Mutating a minibinder against a Paenibacillus SitI3 family protein

The target, a SitI3 family protein from Paenibacillus, has this sequence: MRIDETIGQLGFSIALIDTSDNPFGYESKFLSSDFKYNQSLNFRLDNDWDSIEGTKNILMVVFDIIDSTDSNFLFLHNDNECFYRVGGFLKINNEEGFWNRAEYRTFIETRDYQEMQ

The starting design is a 70-residue minibinder: MSRLLRALIRFFRSSDDDDGSEARQAIIRSLQRSENDPEYRERFRRRRRRRRRRGFDDFDNEFEFDLDFD

This is the structural model for those sequences.
């Protein structure tokens, strides 16, 4: 069918999902309680784009948003909890090596963060 | 319209000058479509709650950014 505009520009498709009516949170491996959220941005990489470039573009969007707001958040790649902010503290998880790529790691190197256990 | 979408539209409207404007407008249109098109939203239905992987179609293609926005 037709290609989403963001695919041609950025290599991903994106949707905003309002979850305010959903009583469930995300069952995190790292947080002491479920992570409650009311908005979700869902991204899907296009198979025909360079996945590294598409992921960099996703991260640019994500970091623009987290720099524009104080909201708590959780960022997932598939089922991997890559990083989150709770109580104003940014924590990253590198158990699966997501941040080993220099192209991704550069987004967090200029910020104060702690490693997740 | 959700409050996050309004905030994003306002934020993107104040950024400019370079060729990123087309990409930002494409993002805004996709987010607006998310509110108005249930079939579009269904393309992004999450499978994580069901904990199910489907062959090779699930490797490393999906990201989710969950916010407690207020």
């Amino acid at each position: 069918m037709r290609i989403d505009e963001t695919i041609g520009q950025l290599g991903f498709s994106i949707a905003l999902i309002d979850t305010s009516d959903n009583p469930f949170g995300y069952e995190s491996k790292f947080l002491s309680s479920d992570f409650k959220y009311n908005q979700s941005l869902n991204f899907r990489l296009d198979n025909d784009w360079d996945s590294i470039e598409g992921t960099k573009n996703i991260l640019m969007v994500v970091f623009d948003i987290i720099d524009s707001t104080d909201s708590n958040f959780l960022f997932l790649h598939n089922d991997n909890e890559c990083f989150y902010r709770v109580g104003g503290f940014l924590k990253i998880n590198n158990e699966e090596g997501f941040w080993n790529r220099a192209e991704y790691r550069t987004f967090i190197e200029t910020r104060d963060y702690q490693e997740m256990q | 319209m959700s409050r996050l979408l309004r905030a994003l539209i306002r934020f993107f409207r104040s950024s400019d000058d370079d060729d990123g404007s087309e990409a930002r407008q494409a993002i805004i249109r996709s987010l607006q479509r998310s509110e108005n098109d249930p079939e579009y939203r269904e393309r992004f239905r999450r499978r994580r709650r069901r904990r199910r992987r489907r062959g090779f179609d699930d490797f490393d293609n999906e990201f989710e950014f969950d916010l407690d926005f207020d």

All structures and mutation effects here are inferred by computational prediction rather than measured.

The binder has three helices and a strand near its C-terminus. The strand forms backbone hydrogen bonds with target residues around Leu41 on one side and Leu76 on the other, placing binder Phe63 and Phe65 among hydrophobic side chains. The first helix lies against target Ile65, while the other two cover the stretch from target Asp4 to Ile17.

The first mutant carries R46K and F65L. Following these mutations, the binder is predicted to bind about as strongly as before. Position 46, in the third helix, has no lasting target contact with either residue. Leu65 keeps the phenylalanine's hydrophobic neighbours, including target Leu41, Val62 and Phe75, suggesting that this pocket does not require a ring.

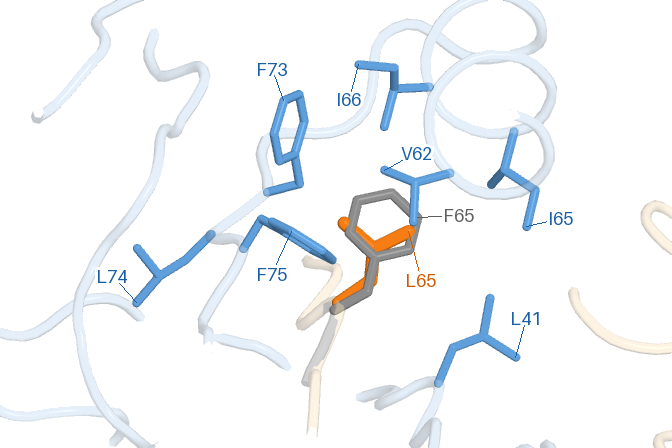
F65L near target Leu41, Val62 and Phe75, with the old side chain gray, the new one orange and target residues blue. Dashes in these pictures mark polar contacts in a single prediction; the discussion ignores those that don't recur across predictions.

Given E64H and F65E, the next mutant is expected to fall far short of the running best, still the starting design. The pose changes, and both strand positions lose their backbone bonds to the target. Putting a carboxylate into a hydrophobic pocket is a likely cost, though His64 may contribute.

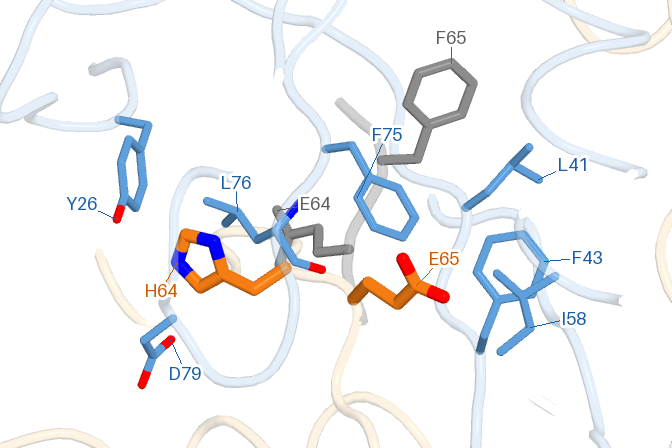
F65E and E64H near target Phe43, Phe75 and Leu76, with the old binder laid onto the new pose.

If F44Y with F65I is tested, it should come out behind the running best. Ile65 still touches target Leu41 and Phe73 but loses Val62, Ile65, Ile66 and Phe75; its branching near the backbone may fit poorly. In the third helix, Tyr44 leaves target Ser13, Ile14 and Ala15 and hydrogen-bonds to Tyr37. Either change could be responsible.

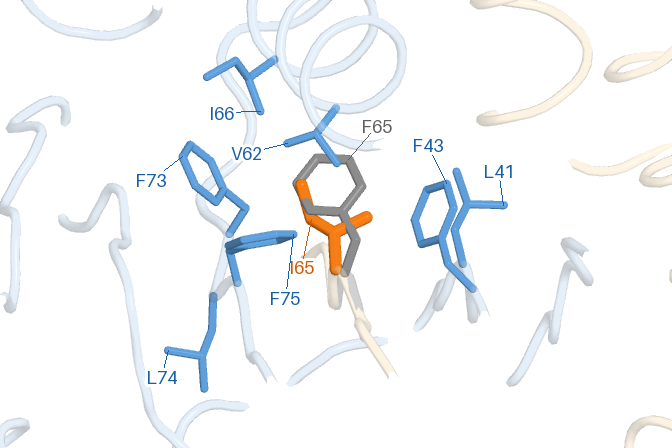
F65I with target Leu41, Val62, Phe73 and Phe75.

Following R43Y, D60L and L67Q, predicted binding is weaker. Tyr43 rests against target Arg44 but gives up the arginine's salt bridge to target Asp4, a plausible cost. The backbone bond at loop position 60 moves from target His77 to Asn78, while Gln67 keeps the strand pairing and adds contact with target Gln39 and Ser71.

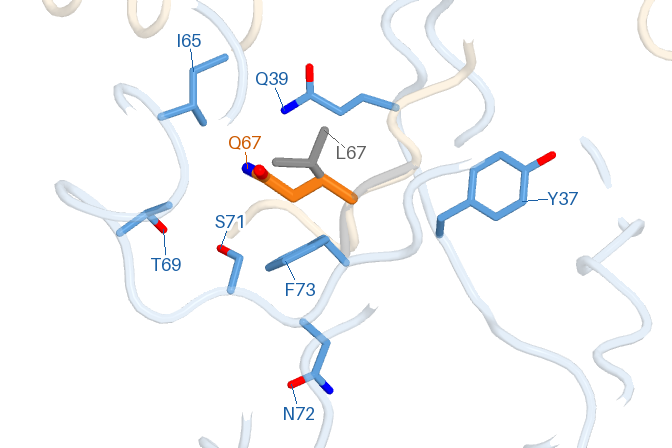
L67Q with target Gln39, Ser71 and Phe73.

Given F59P and D60L, the mutant is expected to roughly equal the running best. Both sit in the loop before the strand. Position 59 only grazes target Asn78 either way, and Leu60 loses the backbone bond to target His77, which appears dispensable.

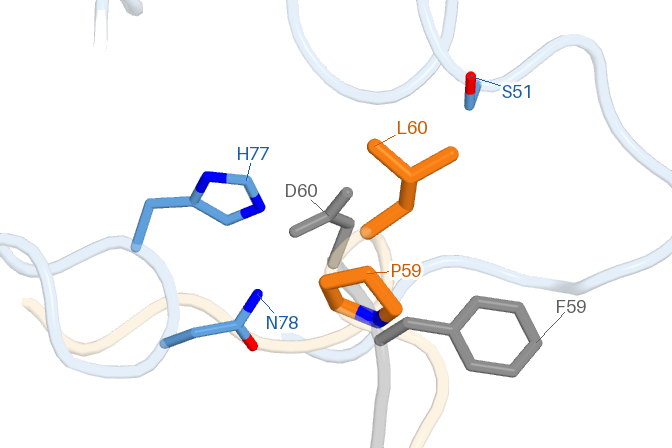
D60L and F59P beside target His77 and Asn78.

If E62D with E64F is tested, it should come out ahead of the running best. Both strand positions keep their backbone bonds. The shorter Asp62 loses the salt bridge to target Arg44, while Phe64 lies across target Asn42 as well as Leu76. The ring may cover this surface better than glutamate, though neither mutation is tried alone. Both are carried forward.

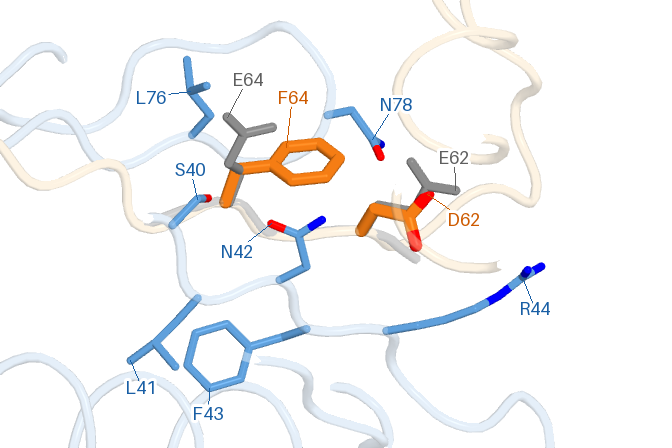
E64F and E62D with target Asn42, Arg44, Leu76 and Asn78.

Following F11H and R48P, modelled binding is about as strong as that of the new running best. In the first helix, His11 trades contact with target Ser68 for a hydrogen bond to Asp64. Pro48 removes the third helix's hydrogen bond to target Ser40. The effects may be small or may cancel, and neither mutation is kept.

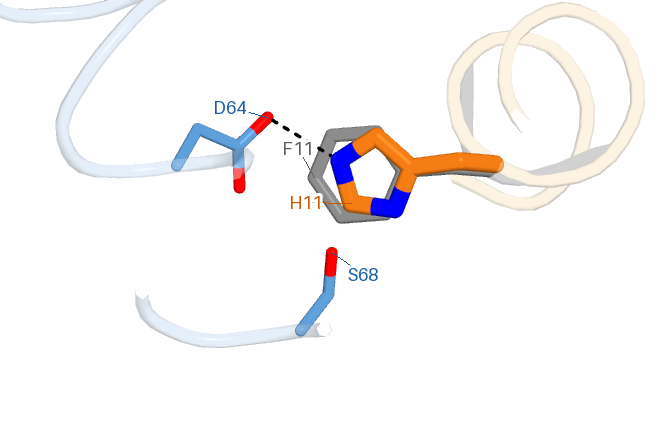
F11H with target Asp64 and Ser68.

Given F11H and F65L together, the mutant is expected to surpass the running best. His11 again hydrogen-bonds to target Asp64, a polar partner that suits histidine. Leu65 keeps most of its pocket but loses target Ile65, which binder Phe12 now touches. Each mutation appeared earlier in a pair that made little difference, so the gain may depend on their combination or the background. Both are kept.

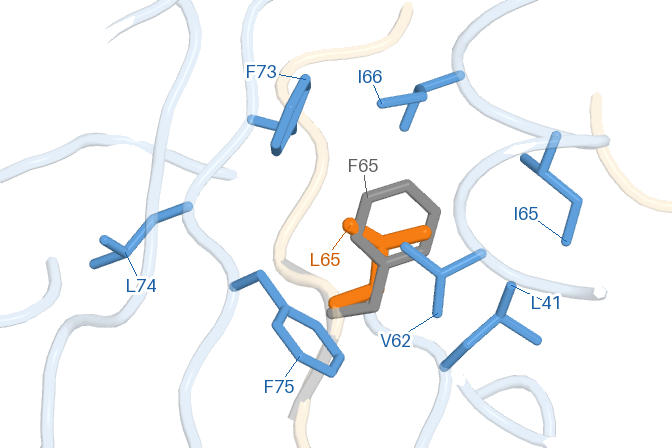
F65L among target Leu41, Val62, Ile65, Ile66 and Phe75.

If R33N, F44L and N61F are tested together, the mutant should come out far behind. The pose shifts: Phe61 occupies the pocket that held binder Phe63, and binder Phe59 takes over the backbone pairing with target Leu45, suggesting that the strand slips by two residues. Leu44 swaps the ring's broad contact for target Ile17 alone. Asn33, in the second helix, escapes a like charge at target Arg2 but finds no steady partner.

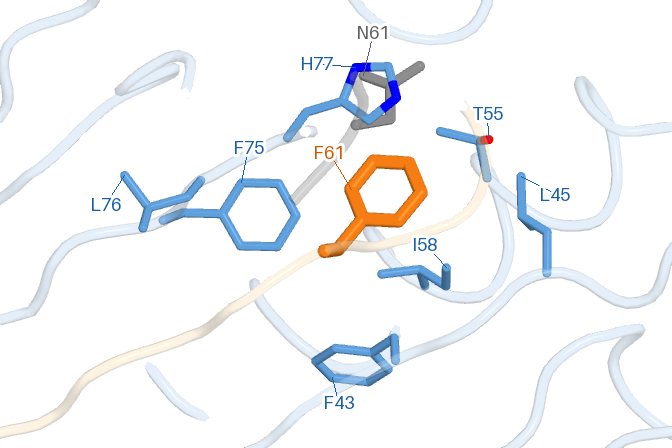
N61F near target Phe43, Leu45 and Phe75, with the old binder laid onto the new pose.

Following L4F and D68E, predicted binding stays about the same. Phe4, in the first helix, touches target Leu16 and Gln39 just as leucine does. Glu68, just past the strand, keeps its backbone bond to target Asn72 and reaches Lys36 and Ser71, without evident benefit.

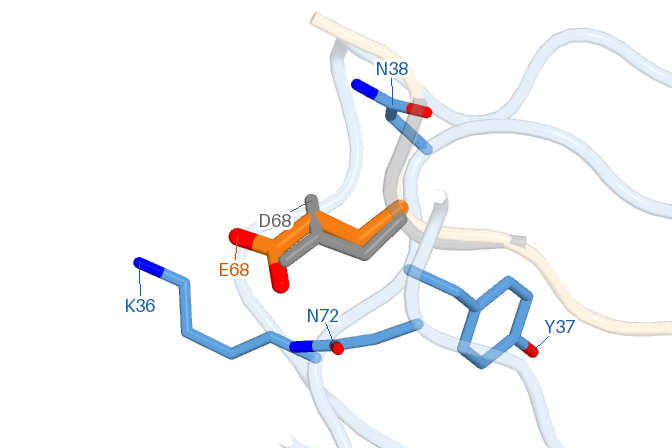
D68E with target Lys36, Asn38 and Asn72.

Given L31I and S34D in the second helix, the mutant is expected to fall far short of the running best. Ile31 keeps target Ile14 and adds Leu16. Ser34 sits against target Ala15 and Leu16 and hydrogen-bonds to the Leu16 backbone, all of which Asp34 loses. A larger, charged side chain probably fits badly here, though the two mutations are not separated.

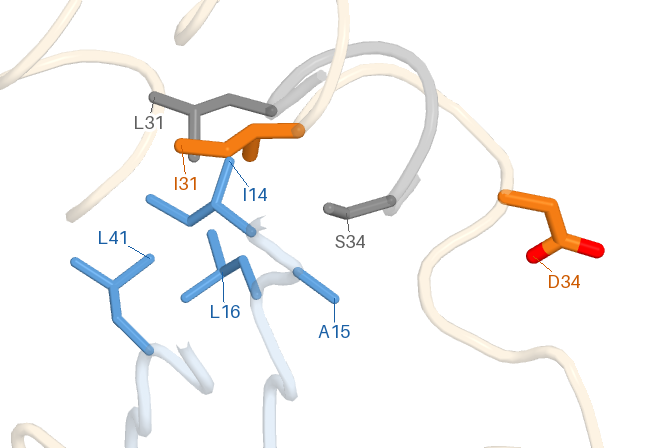
L31I and S34D with target Ile14, Ala15, Leu16 and Leu41.

If Y40L with F44P is tested, it should come out far behind the running best. Both third-helix positions lose steady contact with the target. Leucine has no hydroxyl to replace the hydrogen bond from Tyr40 to the target Ile14 backbone. Proline removes the ring covering target Ser13 to Ala15 and may also distort the helix.

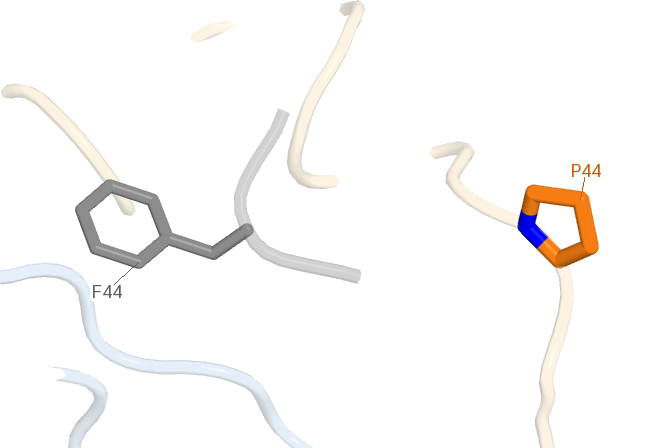
F44P, with the old binder laid onto the new pose and no target residue close enough to draw.

Following M1S, R51Y and L67I, the binder is predicted to bind more strongly. The N-terminal residue stays free of the target, and Ile67 keeps the backbone bonds to target Asn38 and Gln39. Tyr51, in the third helix, hydrogen-bonds to target Arg44, where arginine had no steady partner. That bond and reduced positive charge near Arg44 could help, as could isoleucine's preference for strands. All three are carried forward.

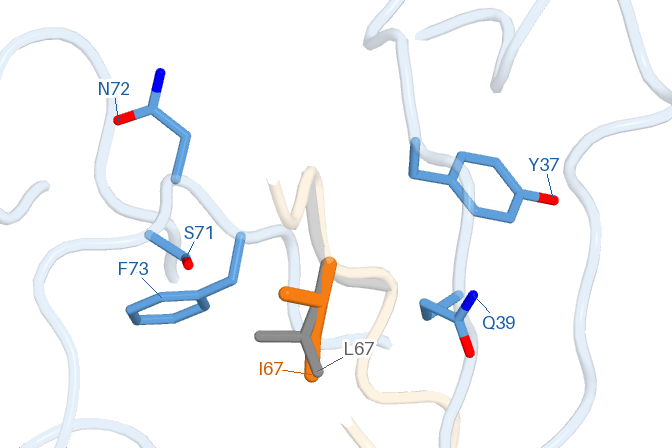
L67I with target Tyr37, Gln39 and Phe73.

Given E35Y and D70N, the mutant is expected to roughly equal the running best. Neither position 35, in the second helix, nor the C-terminal residue has lasting target contact before or after, which fits the lack of change.

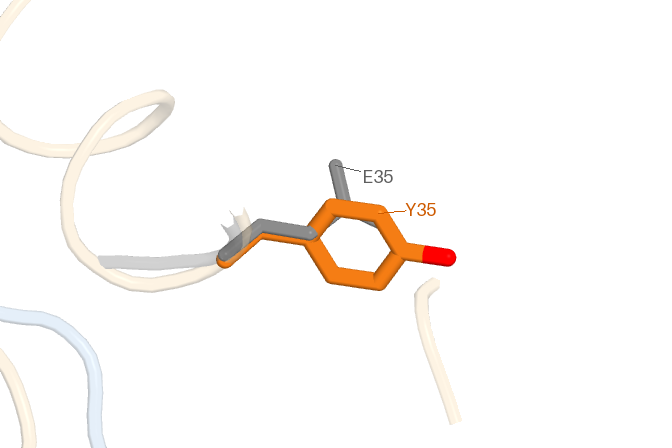
E35Y, with no target residue close enough to draw.

If E35Y, N61E and F69V are tested together, the mutant should come out behind. Tyr35 again stays clear of the target. In the loops flanking the strand, Glu61 keeps the bonds to target Leu45 and His77, and Val69 keeps its backbone bond to target Asn38 while adding contact with Gln39. Binder Asp62 loses some contact with target Arg44, but the contacts do not clearly explain the decline.

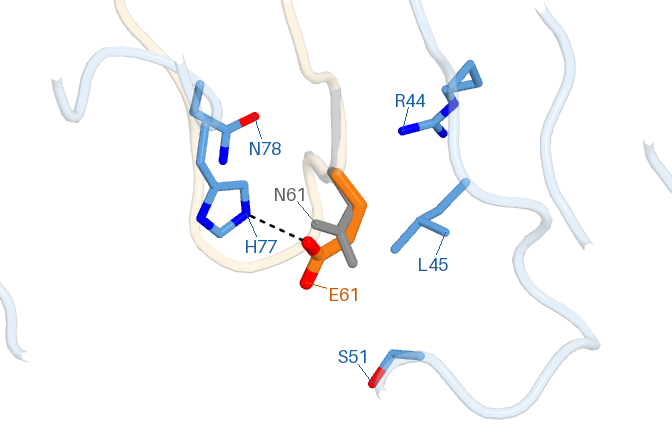
N61E with target Arg44, Leu45 and His77.

Following Y40R and F44Y, predicted binding is much weaker. Arg40 keeps the hydrogen bond to the target Ile14 backbone but loses Ala15, and forms a salt bridge to target Asp4 as binder Arg43 loses its own. Tyr44 hydrogen-bonds to target Ser13 but loses Ile14. The new polar bonds may not repay the lost close packing.

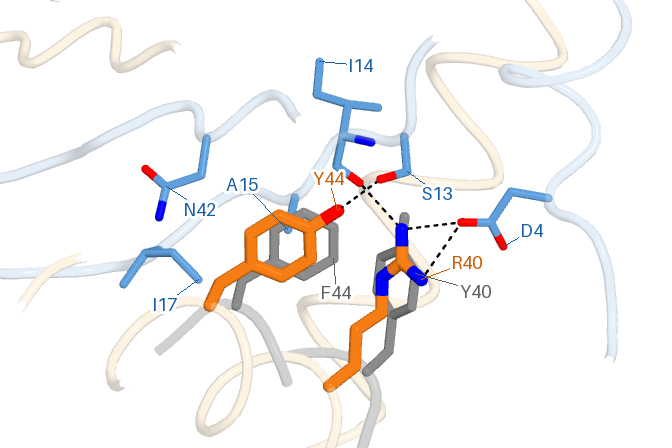
F44Y and Y40R with target Asp4, Ser13, Ile14 and Ala15.

The best design overall carries M1S, F11H, R51Y, E62D, E64F, F65L and L67I. It has a confidently modelled interface and is predicted to bind far better than the start.

Its sequence is: SSRLLRALIRHFRSSDDDDGSEARQAIIRSLQRSENDPEYRERFRRRRRRYRRRGFDDFDNDFFLDIDFD

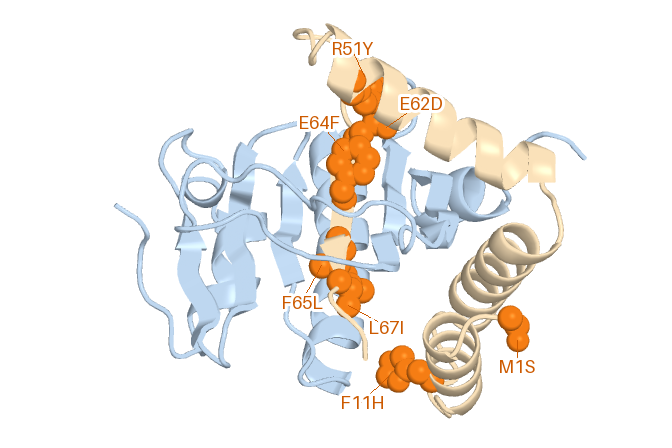
The final complex, with the target pale blue, the binder pale orange and side chains that differ from the start as orange spheres.

For this target, the predictions favor a binder strand paired through its backbone on both sides, with Phe63 in the pocket around target Phe43, Ile58 and Phe98. Binder position 65 suits leucine or phenylalanine, while mutants with glutamate or isoleucine there fare worse. Phe64 over target Asn42 and Leu76, His11 beside target Asp64 and Tyr51 beside target Arg44 each belong to a favored combination, though none is isolated.

On the helices, the predictions favor keeping a small, hydrogen-bonding Ser34 and the aromatic Tyr40 and Phe44 against target Ser13 to Ile17, with Arg43 near target Asp4. Every mutant altering one of these falls behind, always with other mutations present. They also argue against charge at binder positions 34 and 65, proline at 44, and a phenylalanine at 61 that could compete for the pocket of Phe63.